Mutating a minibinder against a thioester reductase domain-containing protein

The target is a thioester reductase (TE) domain-containing protein from Acidobacteriota, possibly just one domain of it.

Target sequence: MADFTETIFLTGFPGFIAERLVERLATEEKQFFLLVQSQFVEKATDAIERIAAGTGTPLENFALIEGDITLPHLGISDEDLNDISGEITSVFHLAAVYDLAVDKETAFRVNLEGTRNVNDFCRKLPNLRRYNYISTCYVAGKRRLSK

Starting binder: SRREALRLARAIRRLGYPPLIVYTRNGDRDDDDDDDERRGFRVRLILRVRDADIARARRLLRRLLRRFDTGADLRRFLFEFLRQ

Predicted starting complex, target first:
């Protein structure tokens, strides 16, 4: 019954920056859709349980969405997209900075393709008010999309 | 629907077992296989419960689900118990 004042879709979860950001943003009035690759769902579950306990936010305010930014529609089924798209009011796209096990050219191309896919996803959100792109190499900067 | 998942999760929390909600990618099913044992599900509700409480939690959950009727297709939900 309770309406949320903000619904946040976030990529780059789990991870050090993402977990601290969610921890800072979590309130009873906000819900979170966290895009998580399938292999990281267990780690993300543990992280969200810690965040919910530490912030006092009801656990049901968080939903993990299995997906992958390198896939069309972020790997989210059309049914799930139709279910959640209208609720999203804010997007935080956290880009991976570098993986030393992957060459620089490949990392750049994957990151660019992933950001393009996230941007395409955002264009389809009818109630989006805010988009933030966050790079881990770019800690001080954030930008607010005009409404 | 997200609204139905949220309502269900809140009801389960009131039983004392707050669940975590996971929307699962359903990419492993063979579309030509209509066997009932291979029913697709979309949403996992994960309950972390002490071993001593699992039987009670399971009973309470089954009772709740029999009363939960909002047009939701409960077959789309998978309820998982993780040991605490």
């Amino acid at each position: 019954m309770a309406d949320f004042t903000e619904t946040i879709f976030l990529t780059g979860f789990p991870g050090f920056i993402a977990e601290r950001l969610v921890e800072r943003l979590a309130t009873e009035e906000k819900q979170f859709f966290l895009l998580v690759q399938s292999q990281f769902v267990e780690k993300a579950t543990d992280a969200i349980e810690r965040i919910a306990a530490g912030t006092g936010t009801p656990l049901e305010n968080f939903a993990l969405i299995e997906g992958d930014i390198t896939l069309p529609h972020l790997g989210i089924s059309d049914e799930d997209l139709n279910d959640i798209s209208g609720e999203i009011t804010s997007v935080f796209h956290l880009a991976a900075v570098y993986d030393l096990a992957v060459d620089k050219e490949t990392a750049f191309r994957v990151n660019l393709e992933g950001t393009r896919n996230v941007n395409d996803f955002c264009r389809k959100l009818p109630n989006l008010r805010r988009y933030n792109y966050i790079s881990t190499c770019y800690v001080a900067g954030k930008r607010r999309l005009s409404k | 629907s997200r609204r139905e998942a949220l309502r269900l999760a809140r009801a389960i929390r009131r039983l004392g077992y707050p669940p975590l909600i996971v929307y699962t990618r359903n990419g492993d099913r063979d579309d030509d296989d209509d066997d009932d044992e291979r029913r697709g599900f979309r949403v996992r509700l994960i309950l972390r419960v002490r071993d001593a409480d699992i039987a009670r939690a399971r009973r309470l959950l089954r009772r709740l689900l029999r009363r939960f009727d909002t047009g939701a297709d409960l077959r789309r939900f998978l309820f998982e118990f993780l040991r605490q």

All structures and effects on binding here are computed, not measured, and reflect how a structure prediction model judges the interface.

Round 1 makes the binder mutations E4L and T24P. Glu4, in the first helix, has no lasting target contact, and Thr24, in a loop, only grazes target Glu66 and Asp80. The variant scores above the start and becomes the working design. Neither position gains contacts, and binder Arg25 loses a hydrogen bond to the backbone of target Gly75, so the contacts leave the improvement unexplained.

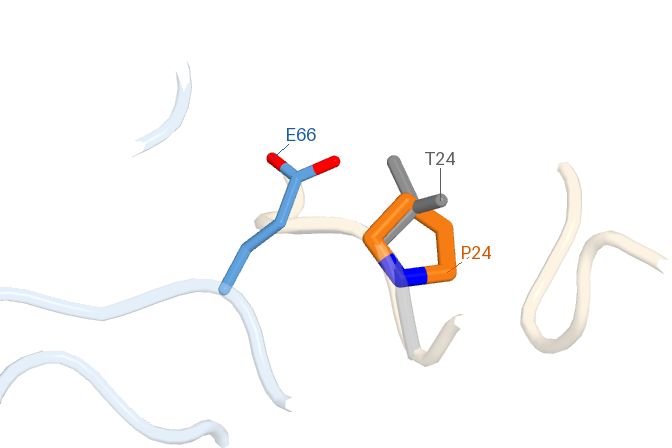
T24P beside target Glu66, with the old side chain gray, the new one orange and the target blue. Each close-up shows one of several predicted models, with close polar atoms joined by dashes; some don't hold up in repeat predictions, and the text doesn't count them.

Round 2 combines R3F and R42K. Arg3 brushes target Met1, while loop residue Arg42 forms salt bridges with target Glu79 and Asp80. This pair scores far below the working design and is dropped. No reliable complex is predicted. Lysine may bridge the acids less well than arginine, or phenylalanine may be unsuitable at position 3.

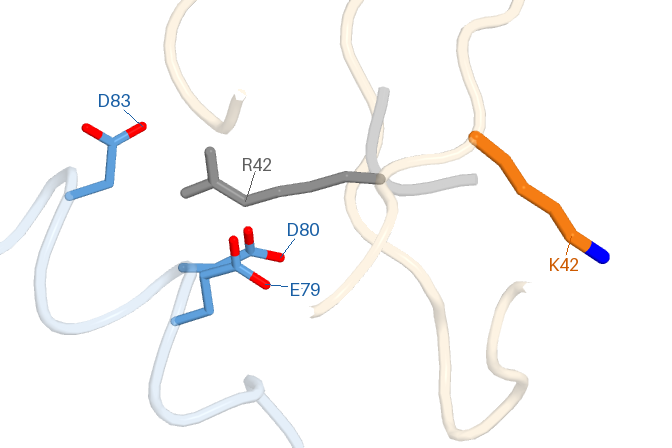
R42K overlaid on the earlier pose, near target Glu79, Asp80 and Asp83.

Round 3 tries A9L and L20Y. Ala9 lies at the fringe of target Glu60, and Leu20, in the first strand, nestles against target Thr45, Ile48, Leu59 and Leu64. The result scores far below the working design, with no dependable placement. Tyrosine may fit this largely hydrophobic patch poorly, though Leu9 could share the blame.

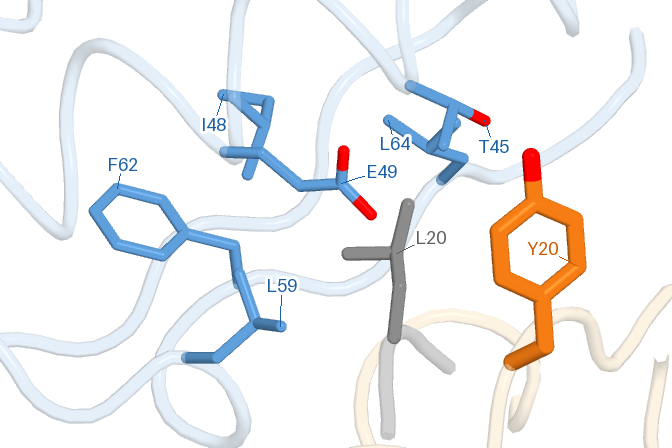
L20Y overlaid on the earlier pose, among target Thr45, Ile48, Leu59 and Leu64.

Round 4 pairs L20E, at the same patch, with D31H, at a loop position with no regular target contact. It scores far below the working design, and the binding mode is uncertain. Burying a carboxylate among hydrophobic side chains is the likelier cost.

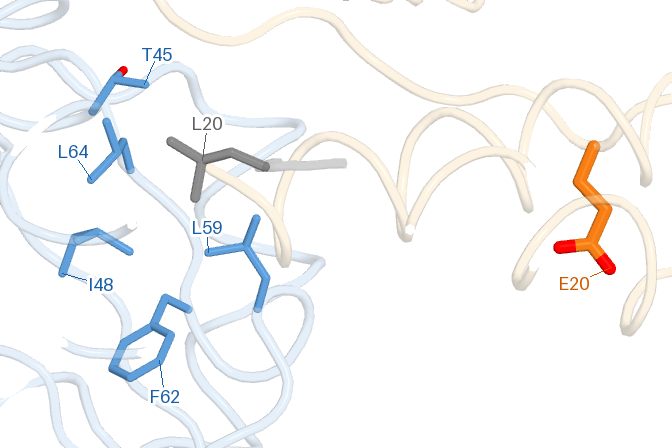
L20E overlaid on the earlier pose, among target Thr45, Ile48, Leu59 and Leu64.

Round 5 introduces Y23L and D30V. Tyr23, in the first strand, makes backbone hydrogen bonds with target Leu64 and Glu66 and leans on target Ala63, Ile65 and Asp80. Asp30 has no persistent partner. The variant scores level with the working design, which stays. Leu23 keeps all but the Ala63 contact, although binder Arg2 loses two hydrogen bonds. The aromatic ring appears dispensable when another hydrophobic group covers target Ile65.

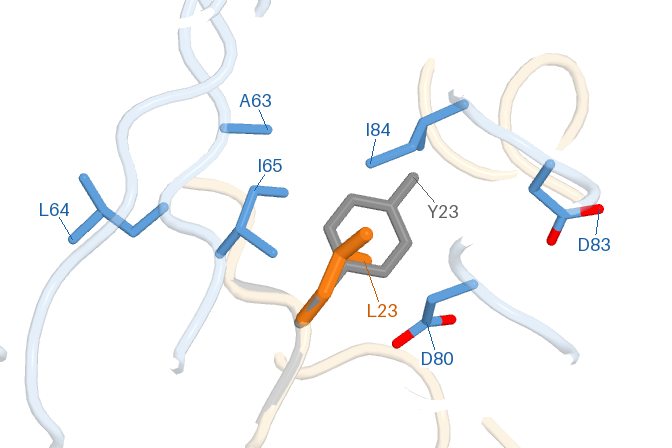
Y23L beside target Ala63, Leu64, Ile65 and Asp80.

Round 6 makes R2E and R3D at the start of the first helix. Arg2 rests on target Phe33 and hydrogen bonds with target Gln31, Glu60 and Asp83, while Arg3 skims target Met1. The pair scores far below the working design and yields no trustworthy complex. Two new negative charges are probably repelled by this acidic surface.

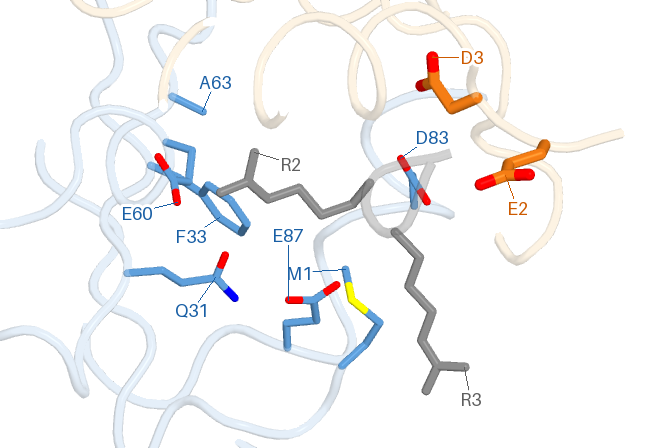
R2E and R3D overlaid on the earlier pose, near target Met1, Gln31, Phe33, Glu60 and Asp83.

Round 7 brings R7E and Y23R. Arg7 holds no contact with the target, whereas Tyr23 pairs with the target strand and covers its Ile65. This variant scores far below the working design, and its placement is unreliable. Arginine may be a poor cover for Ile65, and Glu7 also makes the binder less positive toward an acidic target.

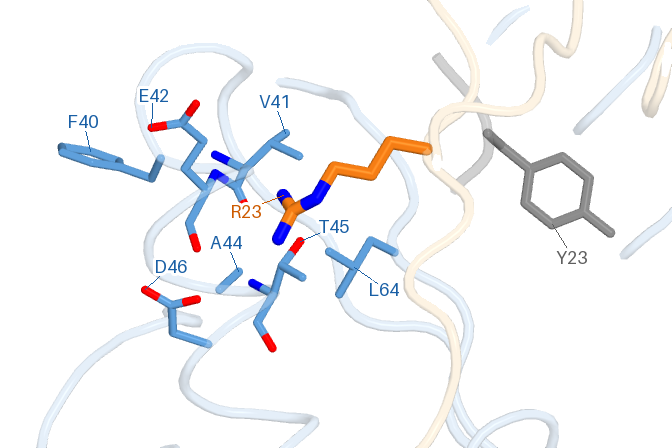
Y23R overlaid on the earlier pose, with target Phe40, Val41, Glu42, Thr45 and Leu64.

Round 8 tests R2F and L82R. Arg2 sits on target Phe33 amid its hydrogen bonds, and Leu82, in the third strand, has no stable target contact. The variant scores above the working design and replaces it. Phe2 lies against target Gln31, Phe33 and Glu87, and Arg82 forms a salt bridge with target Glu42. Binder Arg3 gains bridges to target Asp3 and Glu87, while a few contacts elsewhere lapse. Aromatic packing and added charge pairing are both plausible causes, and their shares cannot be separated.

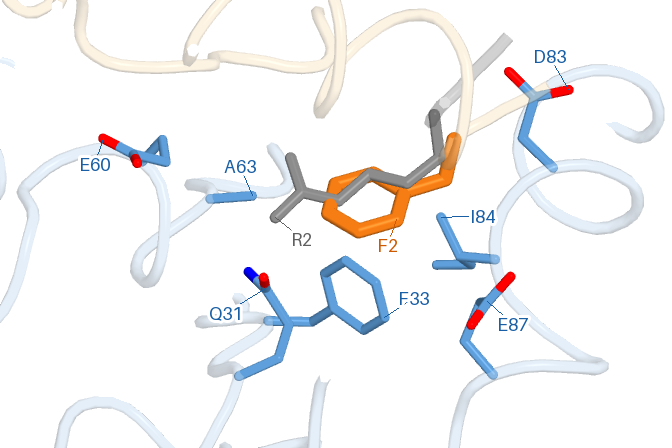
R2F beside target Gln31, Phe33 and Glu87.

Round 9 combines L20G and D28P. Leu20 now contacts target Thr45, Leu59 and Leu64, and loop residue Asp28 has no regular partner. The pair scores far below the working design. Gly20 only just reaches target Leu59, Pro28 adds no contact, and binder Arg76 loses its bridge to target Asp80. Glycine probably leaves the hydrophobic patch bare, consistent with a need for a well-fitted nonpolar side chain.

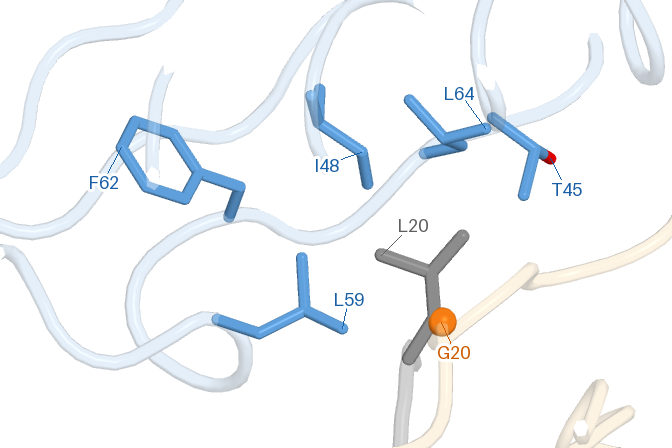
L20G among target Thr45, Ile48, Leu59 and Leu64.

Round 10 makes I21T and R48K. Ile21 touches target Ala63 and pairs its backbone with target Leu64, while Arg48, in the second strand, bridges target Asp46 and Glu49. The variant scores below the working design. Both replacements keep those contacts, but binder Tyr23 loses target Asp83 and binder Arg76 loses its Asp80 bridge. Threonine may fill the space less well, though the contacts give no clear cause.

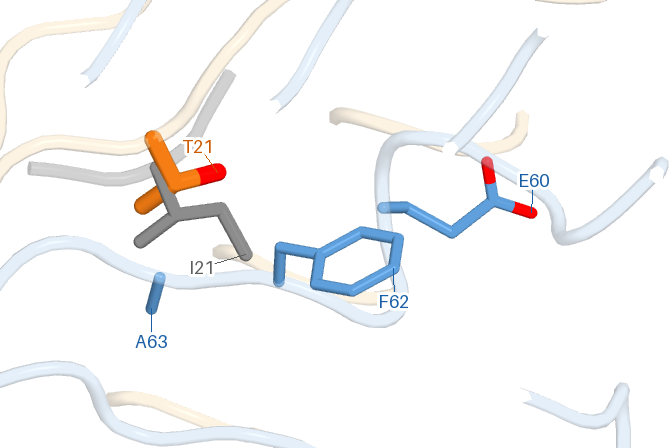
I21T beside target Glu60, Phe62 and Ala63.

Round 11 tries R10K and R25Y. Arg10, in the first helix, bridges target Asp3 and Glu60, and loop residue Arg25 contacts target Glu66, including through a backbone hydrogen bond. The pair scores about even with the working design and is not kept. Lys10 retains only the Asp3 bridge, while Tyr25 holds Glu66 and extends to target Leu71 and Gly75. Gains and losses may cancel, or neither may matter much.

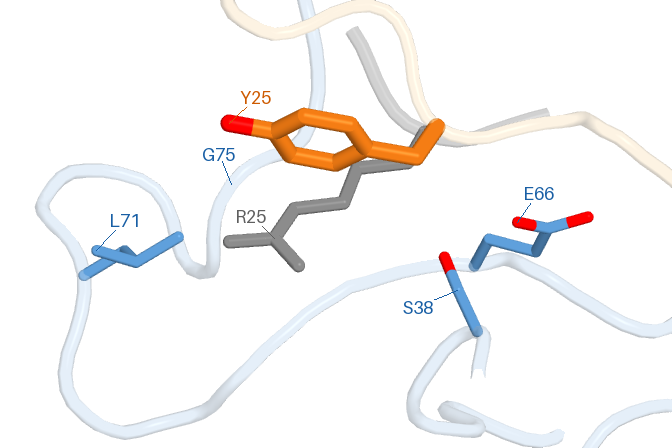
R25Y beside target Ser38, Glu66, Leu71 and Gly75.

Round 12 introduces R13H and I21H. Arg13, in the first helix, forms a salt bridge with target Glu60, and Ile21 sits against target Ala63. The variant scores far below the working design, without a credible bound structure. Mostly neutral histidine would weaken the bridge, and its polar ring may suit position 21 poorly.

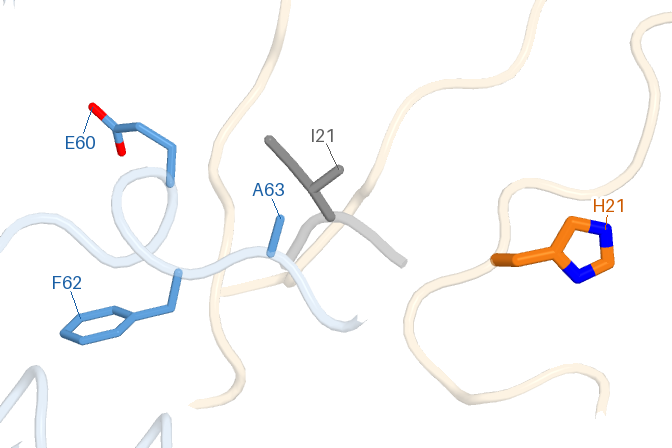
I21H overlaid on the earlier pose, near target Glu60, Phe62 and Ala63.

Round 13 pairs R10M, which replaces the arginine bridging target Asp3 and Glu60, with D28E at a loop position lacking lasting contact. It scores on a par with the working design, which is retained. Met10 still touches Glu60 but forms no bridges, and Glu28 approaches the like-charged target Glu66. The charge at position 10 seems optional.

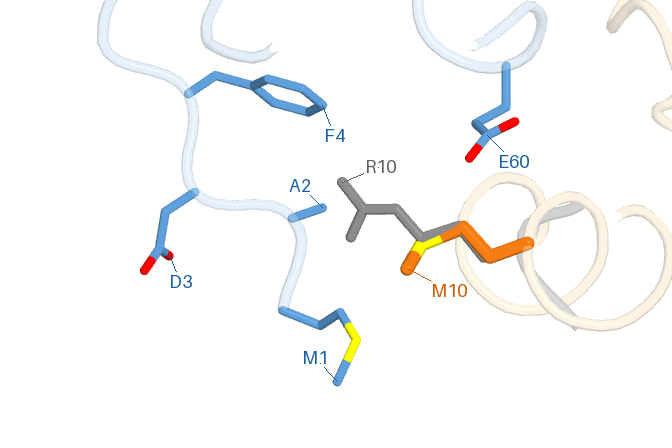
R10M near target Asp3, Phe4 and Glu60.

Round 14 makes Y23E and R25L. Besides its strand pairing, Tyr23 now contacts target Ile65, Asp80, Asp83 and Ile84, with a hydrogen bond to Asp83. Arg25 lies along target Glu66. The pair scores far below the working design. The binder docks differently, and neither new residue holds a contact. Glutamate likely conflicts with both the isoleucines and the aspartates, though Leu25 may contribute.

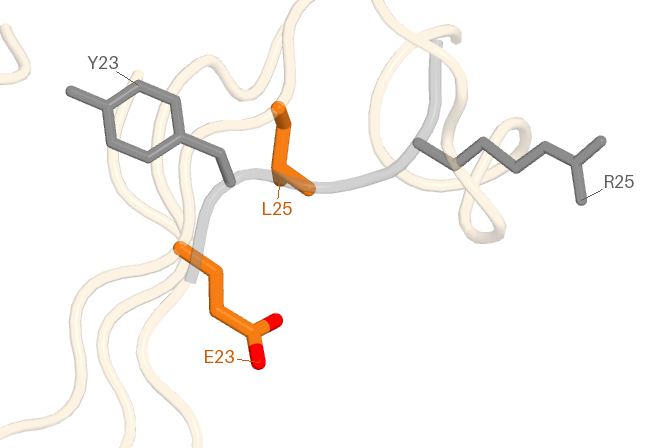
Y23E and R25L, with the earlier binder overlaid on the new pose and no target residue near enough to draw.

Round 15 tests S1R and I21L. Ser1 just brushes target Asp83, and Ile21 meets target Ala63 and Leu64. The variant scores below the working design. Arg1 gains a bridge to target Asp80 and Leu21 keeps the old contacts, but binder Arg3 loses its bridge to target Asp3. The cause is unclear, although isoleucine's branched shape may suit the strand better than leucine's.

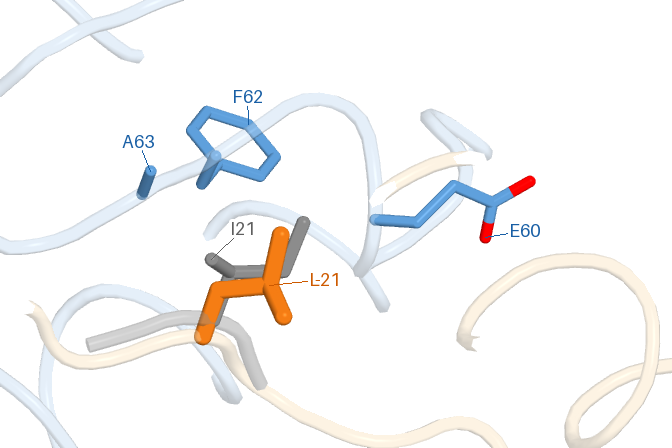
I21L beside target Glu60, Phe62 and Ala63.

Round 16 combines F2L and I21Q. Phe2 contacts target Gln31, Phe33 and Glu87, while Ile21 covers target Ala63. This scores far below the working design, and the prediction settles on no clear complex. Losing the aromatic ring, making position 21 polar, or both could be responsible.

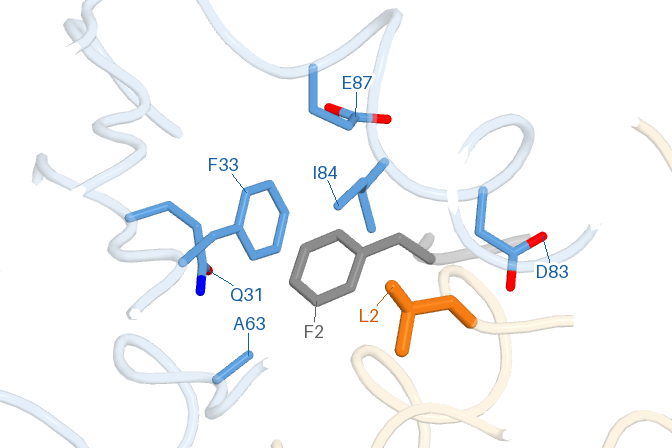
F2L overlaid on the earlier pose, near target Gln31, Phe33 and Glu87.

Round 17 makes I21Y and R48Y, replacing the isoleucine against target Ala63 and the arginine bridging target Asp46 and Glu49. The pair scores far below the working design. Tyr21 adds contacts with target Gln31, Glu60 and Phe62, but Tyr48 forms no salt bridges, and binder Leu20 loses target Leu64. The bulky ring may push neighbors out of place, and the lost charge pairs may add to the cost.

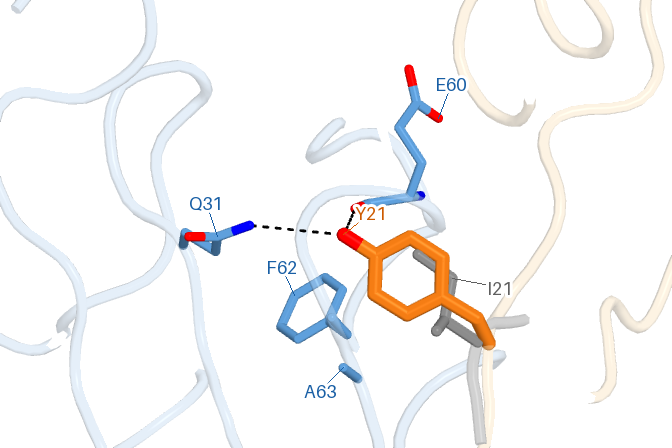
I21Y beside target Gln31, Glu60, Phe62 and Ala63.

The best design overall comes from round 8. It carries R2F, E4L, T24P and L82R, scores above the start and has a confidently predicted interface.

Final binder: SFRLALRLARAIRRLGYPPLIVYPRNGDRDDDDDDDERRGFRVRLILRVRDADIARARRLLRRLLRRFDTGADLRRFLFEFRRQ

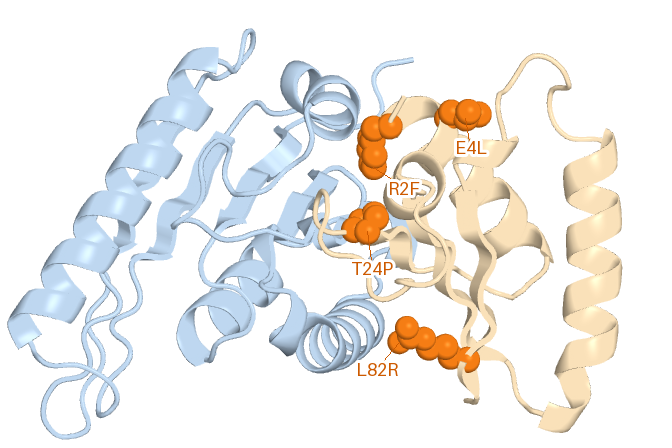
The final complex, with the target pale blue, the binder pale orange and the side chains that differ from the start as orange spheres.

The predictions favor a binder that pairs its first strand with target Leu64 and Glu66 through the backbone of residues 21 and 23. Along that strand, they favor leucine at 20 against target Thr45, Leu59 and Leu64, isoleucine at 21 over target Ala63, and tyrosine or leucine at 23 over target Ile65. Phenylalanine at binder position 2 appears to suit target Phe33.

Around this core, they favor positive side chains facing the target's acids: Arg3 at Asp3 and Glu87, Arg13 at Glu60, Arg44 at Glu66, Arg48 at Asp46 and Glu49, Arg76 at Glu79, Asp80 and Asp83, and Arg82 at Glu42. Binder positions 10 and 25 look more tolerant.

The predictions disfavor acids at binder positions 2 and 3, charge at 23, tyrosine, glutamate or glycine at 20, and every replacement tried at 21. Because all mutations came in pairs, each single-position preference remains an inference.